Client: My target is a PRC-barrel domain-containing protein from Alphaproteobacteria: MTDVMAKPHQLIASDRVEGTAVRRPNGDRIGHIERLMIDKVTGKVSYAILSFGGFLGMGTNLLPLPWARLTYNTRFEAYQLDIDDEELRHAPSFRADKDFDWGDRSQEAELHRYYGIPPYWGGF

My starting minibinder is: GKYFNQLKENAEEIVDEMKEEAEEKGLSKEGLVMYFENENGRYVQFYYNVDEDRFVVKLGENPSSSDEIDFESDDLEEILEFVDEQLEELLQ

Here is the predicted structure of the unmutated complex.
Amino acid sequence: MTDVMAKPHQLIASDRVEGTAVRRPNGDRIGHIERLMIDKVTGKVSYAILSFGGFLGMGTNLLPLPWARLTYNTRFEAYQLDIDDEELRHAPSFRADKDFDWGDRSQEAELHRYYGIPPYWGGF
Amino acid sequence: GKYFNQLKENAEEIVDEMKEEAEEKGLSKEGLVMYFENENGRYVQFYYNVDEDRFVVKLGENPSSSDEIDFESDDLEEILEFVDEQLEELLQ
Repeated sequence: MTDVMAKPHQLIASDRVEGTAVRRPNGDRIGHIERLMIDKVTGKVSYAILSFGGFLGMGTNLLPLPWARLTYNTRFEAYQLDIDDEELRHAPSFRADKDFDWGDRSQEAELHRYYGIPPYWGGF
Repeated sequence: GKYFNQLKENAEEIVDEMKEEAEEKGLSKEGLVMYFENENGRYVQFYYNVDEDRFVVKLGENPSSSDEIDFESDDLEEILEFVDEQLEELLQ
């Protein structure tokens, strides 16, 4: 007798993460994952880039989120982020064309201070 | 106005997605349709509340915040005319 029940797993293809909705714990939709920032040496996901608010490239706000701020919610089939409107509006953000300098560790450090997530680098 | 048709197409898609999710999963009560902020921190937040079938706009200027609803309607075209006017002002 063949067991046809799917075996649960914790993996998601990276191209399925892109476009996945981001929701508050109560289910309200904030936006979606635009892309991942993966540490090219370790292979770990450092940030998800949340896209919210814009249309047709106009007014799009991209928020780098430390990965630790997101949890996957299987009921929603979405990533969950507990953030209110004020926190969302004040979060460090950039426009799609090039406001965030990933080569500038001080900007990354500010991001981690804002979210209260320890930096993944500098382990001292 | 200048942005109305683009706003309508985008908003209808997002609103339809929200309604489908609410019907299928019972999840979404409110969702952000659009947020736009200019260089001075002035912003337009445009929400759709699925449970009430109402559109809500909040205007403001970061870093200040306001919980006040500046405009609301159950008519999509009416709310989009308002949002379009606000975008034209923000982009001057």

Consultant: Every structure and binding effect I describe is a computed prediction, not a measurement.

Client: In the binder, strand residue Tyr47 hydrogen-bonds to target Asp85, and loop residue Asn62 rests against target Arg89 and His90. Does Tyr47His + Asn62His attach better?

Consultant: No, it is predicted to attach far less well, with no reliable binding arrangement. Histidine may be too short to reach Asp85 or fit poorly beside Arg89, but the two effects can't be separated.

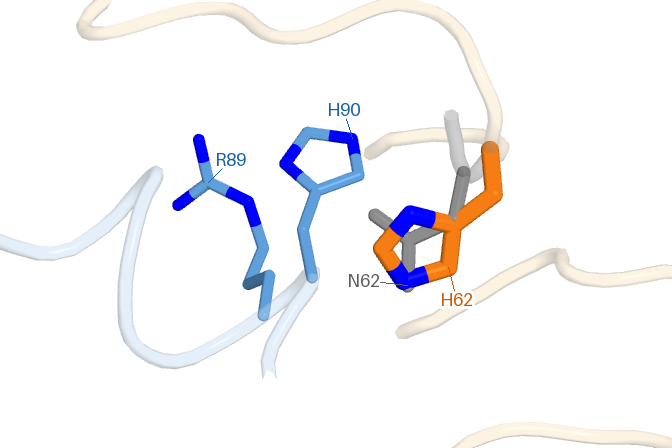
Asn62His beside target Arg89 and His90, with the old side chain gray, the new one orange and target residues blue. In every panel, a dashed line is a polar contact in that particular model; some don't hold up in repeat predictions, and the text doesn't count them.

Client: Binder Leu87, in the second helix, touches target Phe55. Is Leu87Tyr likely to be stickier?

Consultant: No, binding is likely unchanged. Tyrosine lies against target Met58 instead, apparently trading one hydrophobic contact for another. The starting sequence remains the working design.

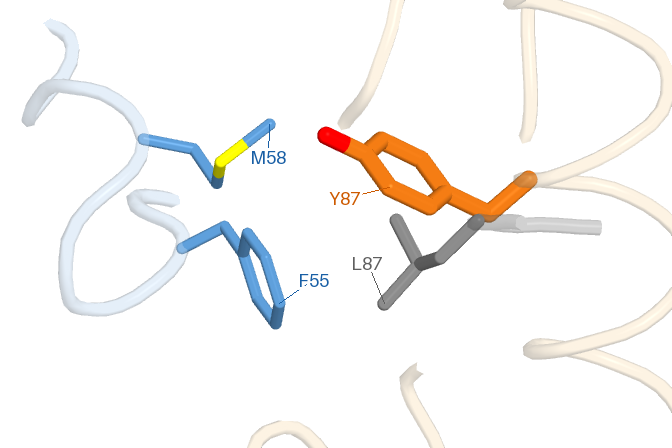
Leu87Tyr with target Phe55 and Met58.

Client: Met18, in the binder's first helix, has no consistent target contact. Would ordering Met18Leu give me a better binder?

Consultant: Yes, the prediction is a better binder, and it becomes the working design. Leucine nestles against target Arg29, while binder Glu17 gains a salt bridge to that arginine and binder Ser65 a hydrogen bond to target Arg89. The less flexible leucine may hold Arg29 in place for its acidic partners.

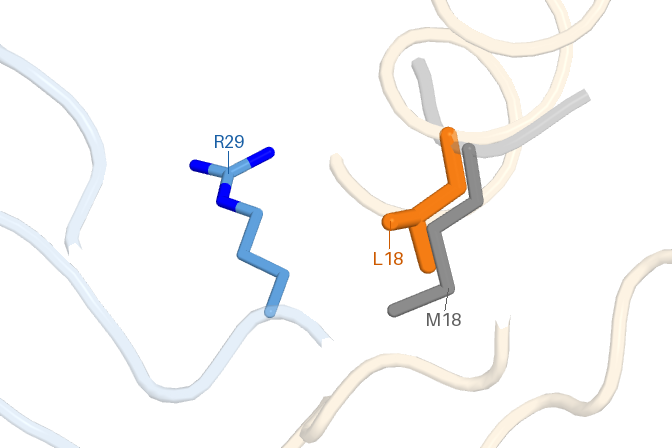
Met18Leu with target Arg29.

Client: Glu30, on the binder's first strand, pairs backbones with target Arg29 and sits near the like-charged target Asp28. Binder loop residue Ser65 hydrogen-bonds to target Arg89. Which way does Glu30His + Ser65Phe shift affinity?

Consultant: Sharply downward, by prediction, and no convincing complex forms. Phenylalanine can't make serine's hydrogen bond and may crowd the loop, though either substitution could be responsible.

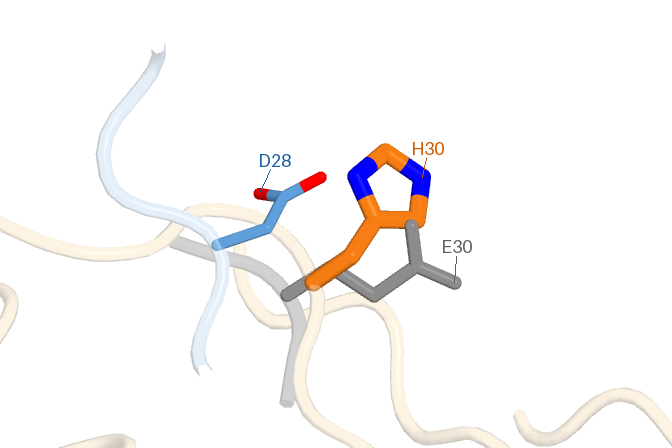
Glu30His with target Asp28.

Client: Asn10, in the binder's first helix, leans on target Phe55. Where does Asn10Asp land relative to the working design?

Consultant: On par in the predictions, so it isn't kept. Aspartate still meets Phe55, and it also touches target Leu56 and hydrogen-bonds to its backbone. Binder Lys25 and Lys29 lose contacts with target Glu77 and Asn26, which may cancel the gain.

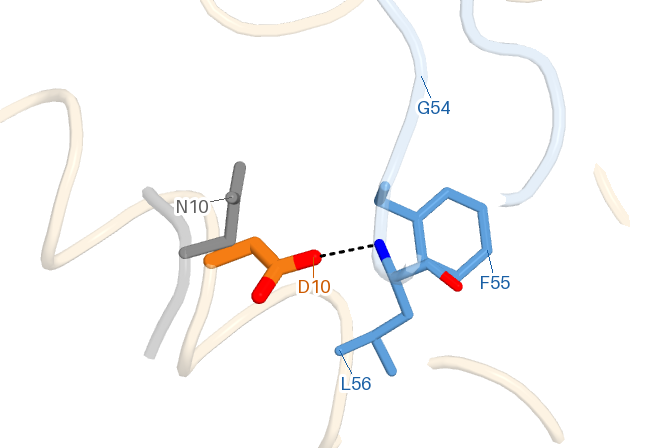
Asn10Asp with target Gly54, Phe55 and Leu56.

Client: I only have budget for variants that improve binding. Glu21, in the same binder helix, forms salt bridges with target Arg23 and Arg29. Does Glu21Gly qualify?

Consultant: It doesn't; predicted binding falls steeply, leaving no trustworthy placement on the target. Glycine removes the charge that pairs with those arginines and tends to destabilize helices, so both effects probably contribute.

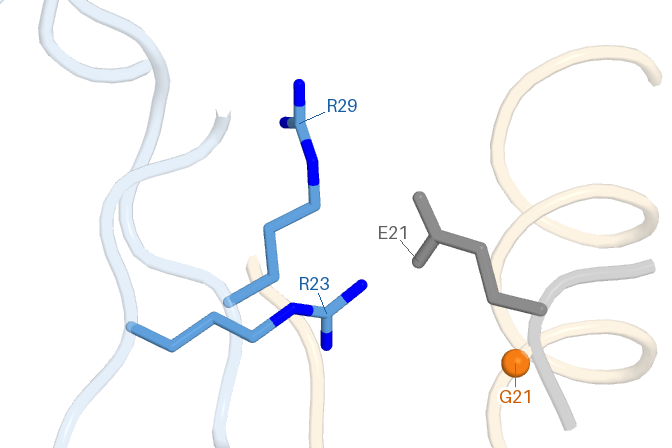
Glu21Gly with target Arg23 and Arg29.

Client: Tyr43, on the binder's second strand, lies against target Arg89. Does the binder attach better after Tyr43Glu?

Consultant: No, it is expected to attach much less well, and the model finds no dependable fit. An acid beside arginine sounds attractive, but Arg89 seems to need the broad surface of a ring at this position.

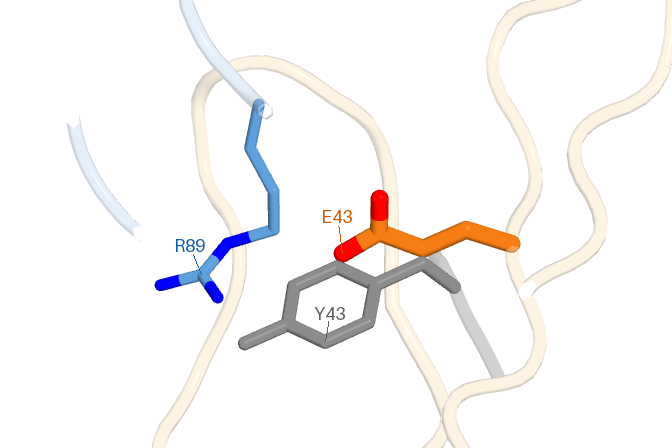
Tyr43Glu with target Arg89.

Client: Binder Glu30 still pairs backbones with target Arg29, close to target Asp28. Is Glu30Pro likely to be stickier?

Consultant: No, likely less sticky. The backbone bond to Arg29 survives and the charge repulsion goes, so the contacts don't explain the drop. Proline lacks a backbone NH and may distort the strand.

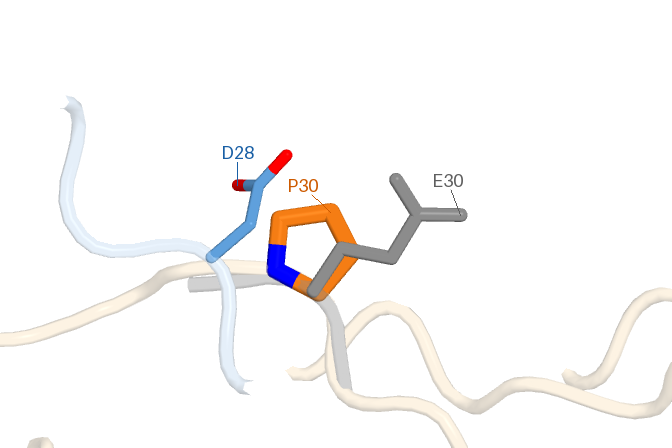
Glu30Pro with target Asp28.

Client: Gln45, on the binder's second strand, hydrogen-bonds to target Arg89. Would ordering Gln45Met give me a better binder?

Consultant: Yes, a better one by prediction, and it joins Leu18 in the working design. Methionine gives up the hydrogen bond and settles against target Asp85 and Arg89. Charged residues have nonpolar stems, and covering those is probably worth more here than the polar bond.

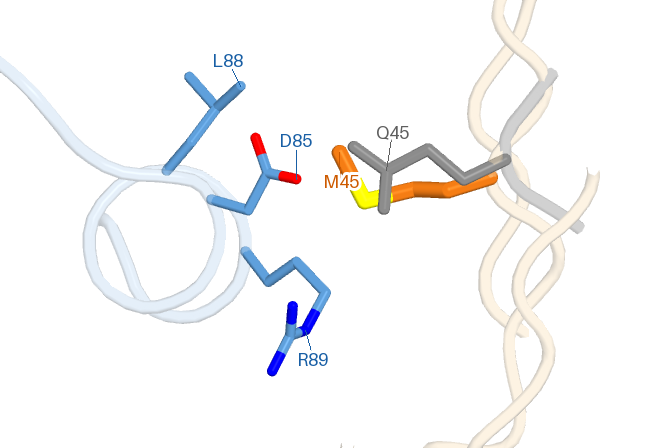
Gln45Met with target Asp85, Leu88 and Arg89.

Client: Binder Leu18 touches target Arg29. Leu32, on the binder's first strand, pairs backbones with Arg29 and contacts target Phe52 and Gly53. Predict the direction for Leu18Trp + Leu32Ala.

Consultant: Downward; affinity likely drops a long way, with no credible bound structure. Tryptophan could crowd Arg29 and alanine could leave a cavity beside Phe52, but neither is tested alone.

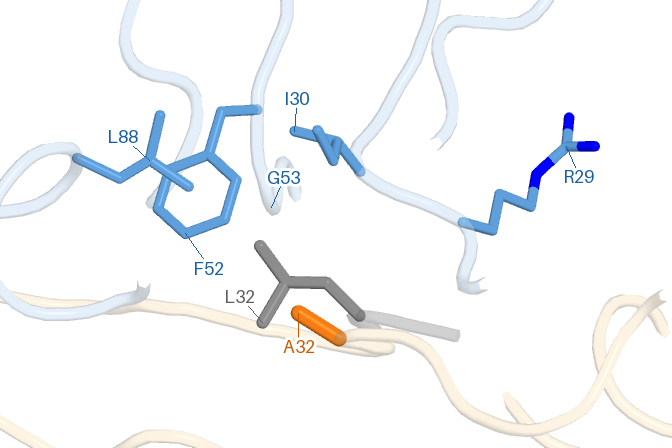
Leu32Ala with target Arg29, Ile30, Phe52, Gly53 and Leu88.

Client: Tyr3, early in the binder's first helix, touches target Met58. Where does Tyr3Leu land?

Consultant: Level with the working design in the predictions, so tyrosine stays. Leucine reaches target Phe55 as well as Met58, and binder Lys58 gains a salt bridge to target Asp85, without a net benefit. Either hydrophobic side chain seems adequate.

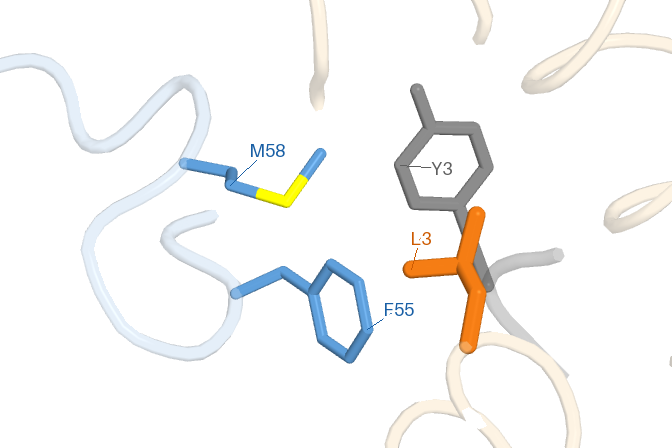
Tyr3Leu with target Phe55 and Met58.

Client: Binder loop residue Lys29 hydrogen-bonds to the backbone of target Asn26 and touches target Gly27. Binder Glu30 makes backbone bonds with target Asp28 and Arg29, despite sharing Asp28's charge. Does Lys29Gly + Glu30Lys earn a place in my budget?

Consultant: It does; predicted binding goes up, and both enter the working design. Gly29 only grazes the target, while Lys30 keeps the backbone bonds and forms a salt bridge with Asp28, though it sits near the positive target Arg24. Binder Tyr47 gains contacts with Arg24 and Asp85 on the target, and binder Lys58 pairs with Asp85. The charge reversal is a plausible cause, but this variant can't divide the credit.

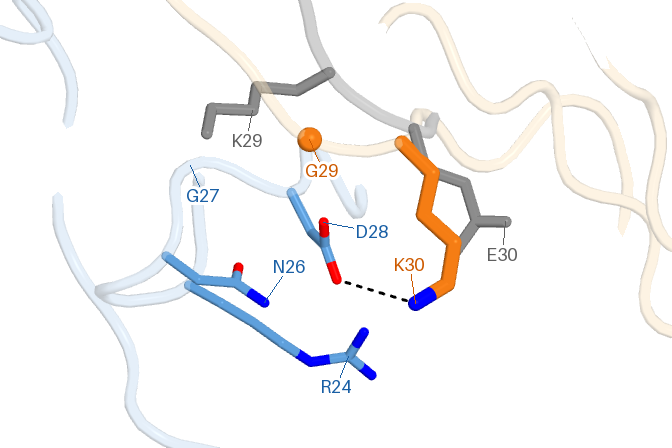
Lys29Gly + Glu30Lys with target Arg24, Asn26, Gly27 and Asp28.

Client: Binder Lys30 now has that salt bridge to target Asp28. With Gly29 left in place, does the binder attach better after Lys30Glu?

Consultant: No, it is modelled as attaching less well. The backbone bonds persist, but acid faces acid again, and binder Tyr47 loses its new contacts. This isolates position 30: beside Gly29, lysine is preferred, probably because it complements Asp28. It stays.

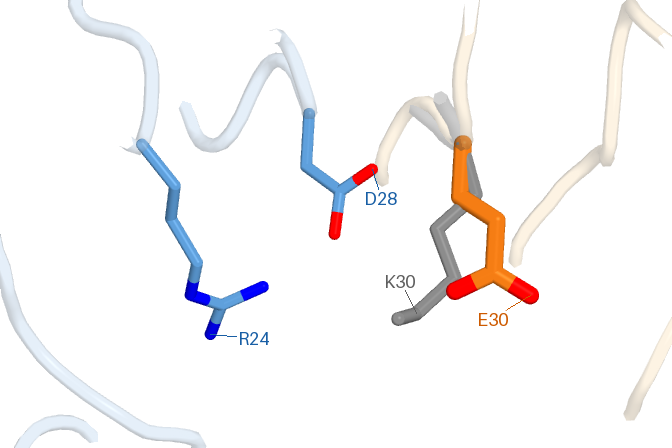
Lys30Glu with target Arg24 and Asp28.

Client: Val33, on the binder's first strand, only brushes target Gly54. Is Val33Lys likely to be stickier?

Consultant: No, likely far less sticky. Lysine makes just glancing contact with target Gly53 and Phe55, and binder Glu17 and Glu21 lose their salt bridges to target Arg29. Valine favors strand structure, so it may be holding the binding strand in shape.

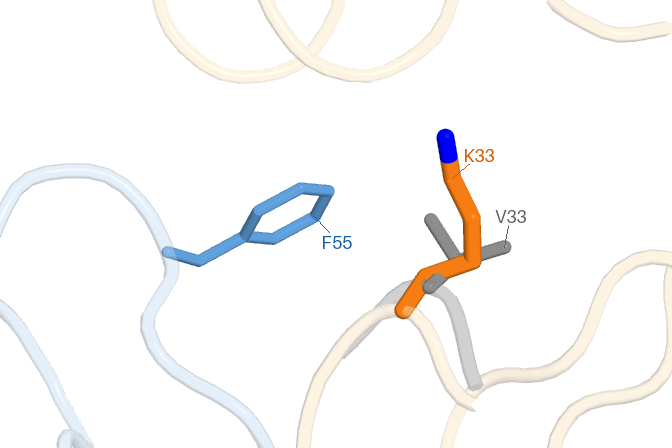
Val33Lys with target Phe55.

Client: Val56, on the binder's third strand, makes no lasting target contact. Would ordering Val56Glu give me a better binder?

Consultant: No, the prediction is an equivalent binder, so valine stays. Glutamate doesn't engage the target either. Binder Lys30 loses both its salt bridge to target Asp28 and its unfavorable approach to target Arg24, which may offset each other.

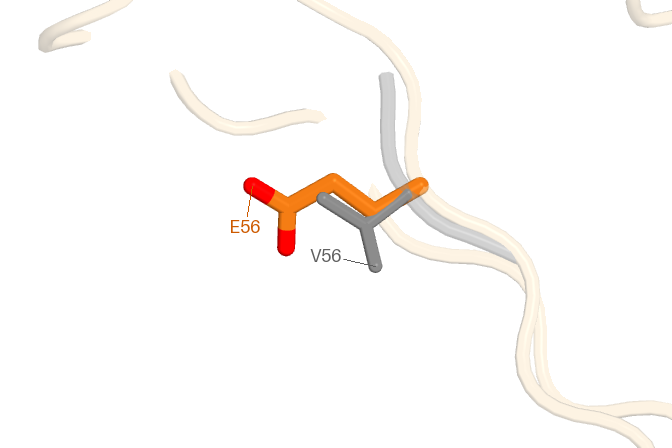
Val56Glu, with no target residue close enough to be drawn.

Client: Leu7, in the binder's first helix, touches target Phe55, and binder Tyr43 lies against target Arg89 and hydrogen-bonds to it. Which way does Leu7Trp + Tyr43Trp shift affinity?

Consultant: Neither way; affinity is likely unchanged, and the pair isn't kept. Each tryptophan contacts the same target residue as before, though position 43 loses its hydrogen bond. Binder Phe36 gains contact with Phe55 while binder Gln6 and Asn10 lose it. Set beside Tyr43Glu, this suggests the ring matters more than the hydroxyl, although the two substitutions could mask each other.

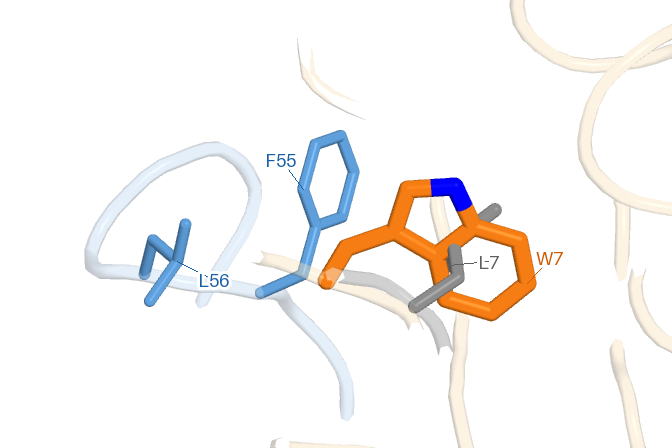
Leu7Trp with target Phe55 and Leu56, the old binder superimposed on the new pose.

Client: Binder Asn10 still rests on target Phe55. Where does Asn10His land relative to the working design?

Consultant: Above it in the predictions, so it is kept. Histidine stays against Phe55 and hydrogen-bonds to the backbone of target Gly54. Binder Leu27 and Leu32 also gain contacts with target Arg23 and Gly53, respectively. Aspartate made a backbone bond here without benefit, so the advantage may come from combining a bond with a ring beside Phe55.

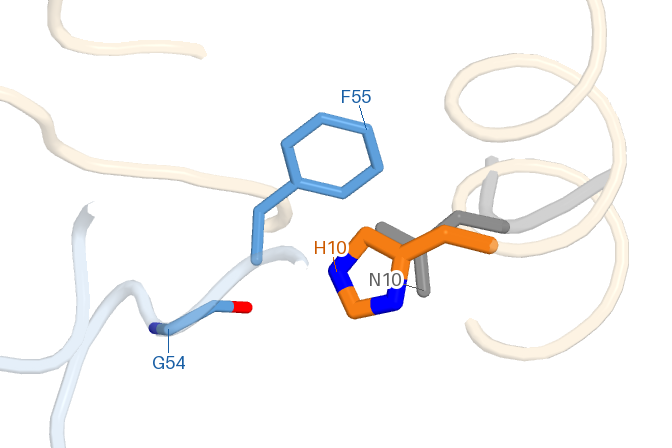
Asn10His with target Gly54 and Phe55.

Client: Which design is best overall?

Consultant: The one carrying Asn10His + Met18Leu + Lys29Gly + Glu30Lys + Gln45Met. It is predicted to bind far better than the start, with a confidently modelled interface: GKYFNQLKEHAEEIVDELKEEAEEKGLSGKGLVMYFENENGRYVMFYYNVDEDRFVVKLGENPSSSDEIDFESDDLEEILEFVDEQLEELLQ

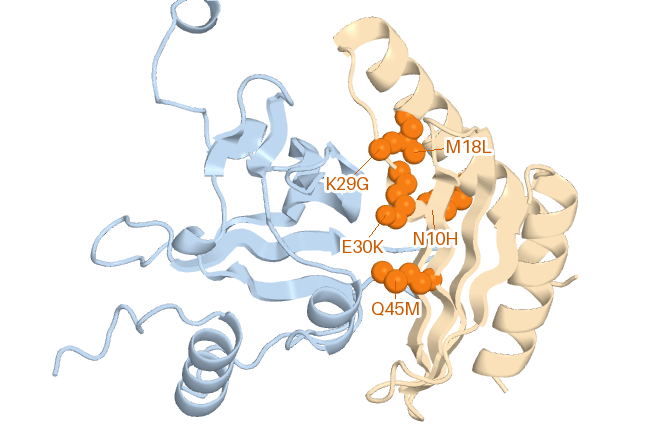
The whole final complex, with the target pale blue, the binder pale orange and the side chains that differ from the start as orange spheres.

Client: What does this target want from a binder?

Consultant: The predictions favor a central strand in which binder Lys30, Leu32 and Tyr35 pair backbones with target Arg29 and Gly53, with Leu32 and Tyr35 covering target Phe52. Lysine at 30 suits target Asp28, and valine at 33 appears to support the strand.

Around target Phe55 and Met58, they favor hydrophobic side chains at binder positions 3, 7, 34, 36 and 87, with some freedom in size, plus histidine at 10.

The target's arginines seem to want different things. Arg23 and Arg29 take binder acids, Glu21 for both and Glu17 for Arg29, with Leu18 alongside. Arg89 and nearby Asp85 favor an aromatic ring at binder position 43 and methionine at 45, with Tyr47 and Asn62 supplying hydrogen bonds.

The predictions argue against glycine at binder position 21, glutamate or proline at 30, lysine at 33 and glutamate at 43. Tyr47His + Asn62His, Glu30His + Ser65Phe and Leu18Trp + Leu32Ala are also best avoided, though each is judged only as a pair.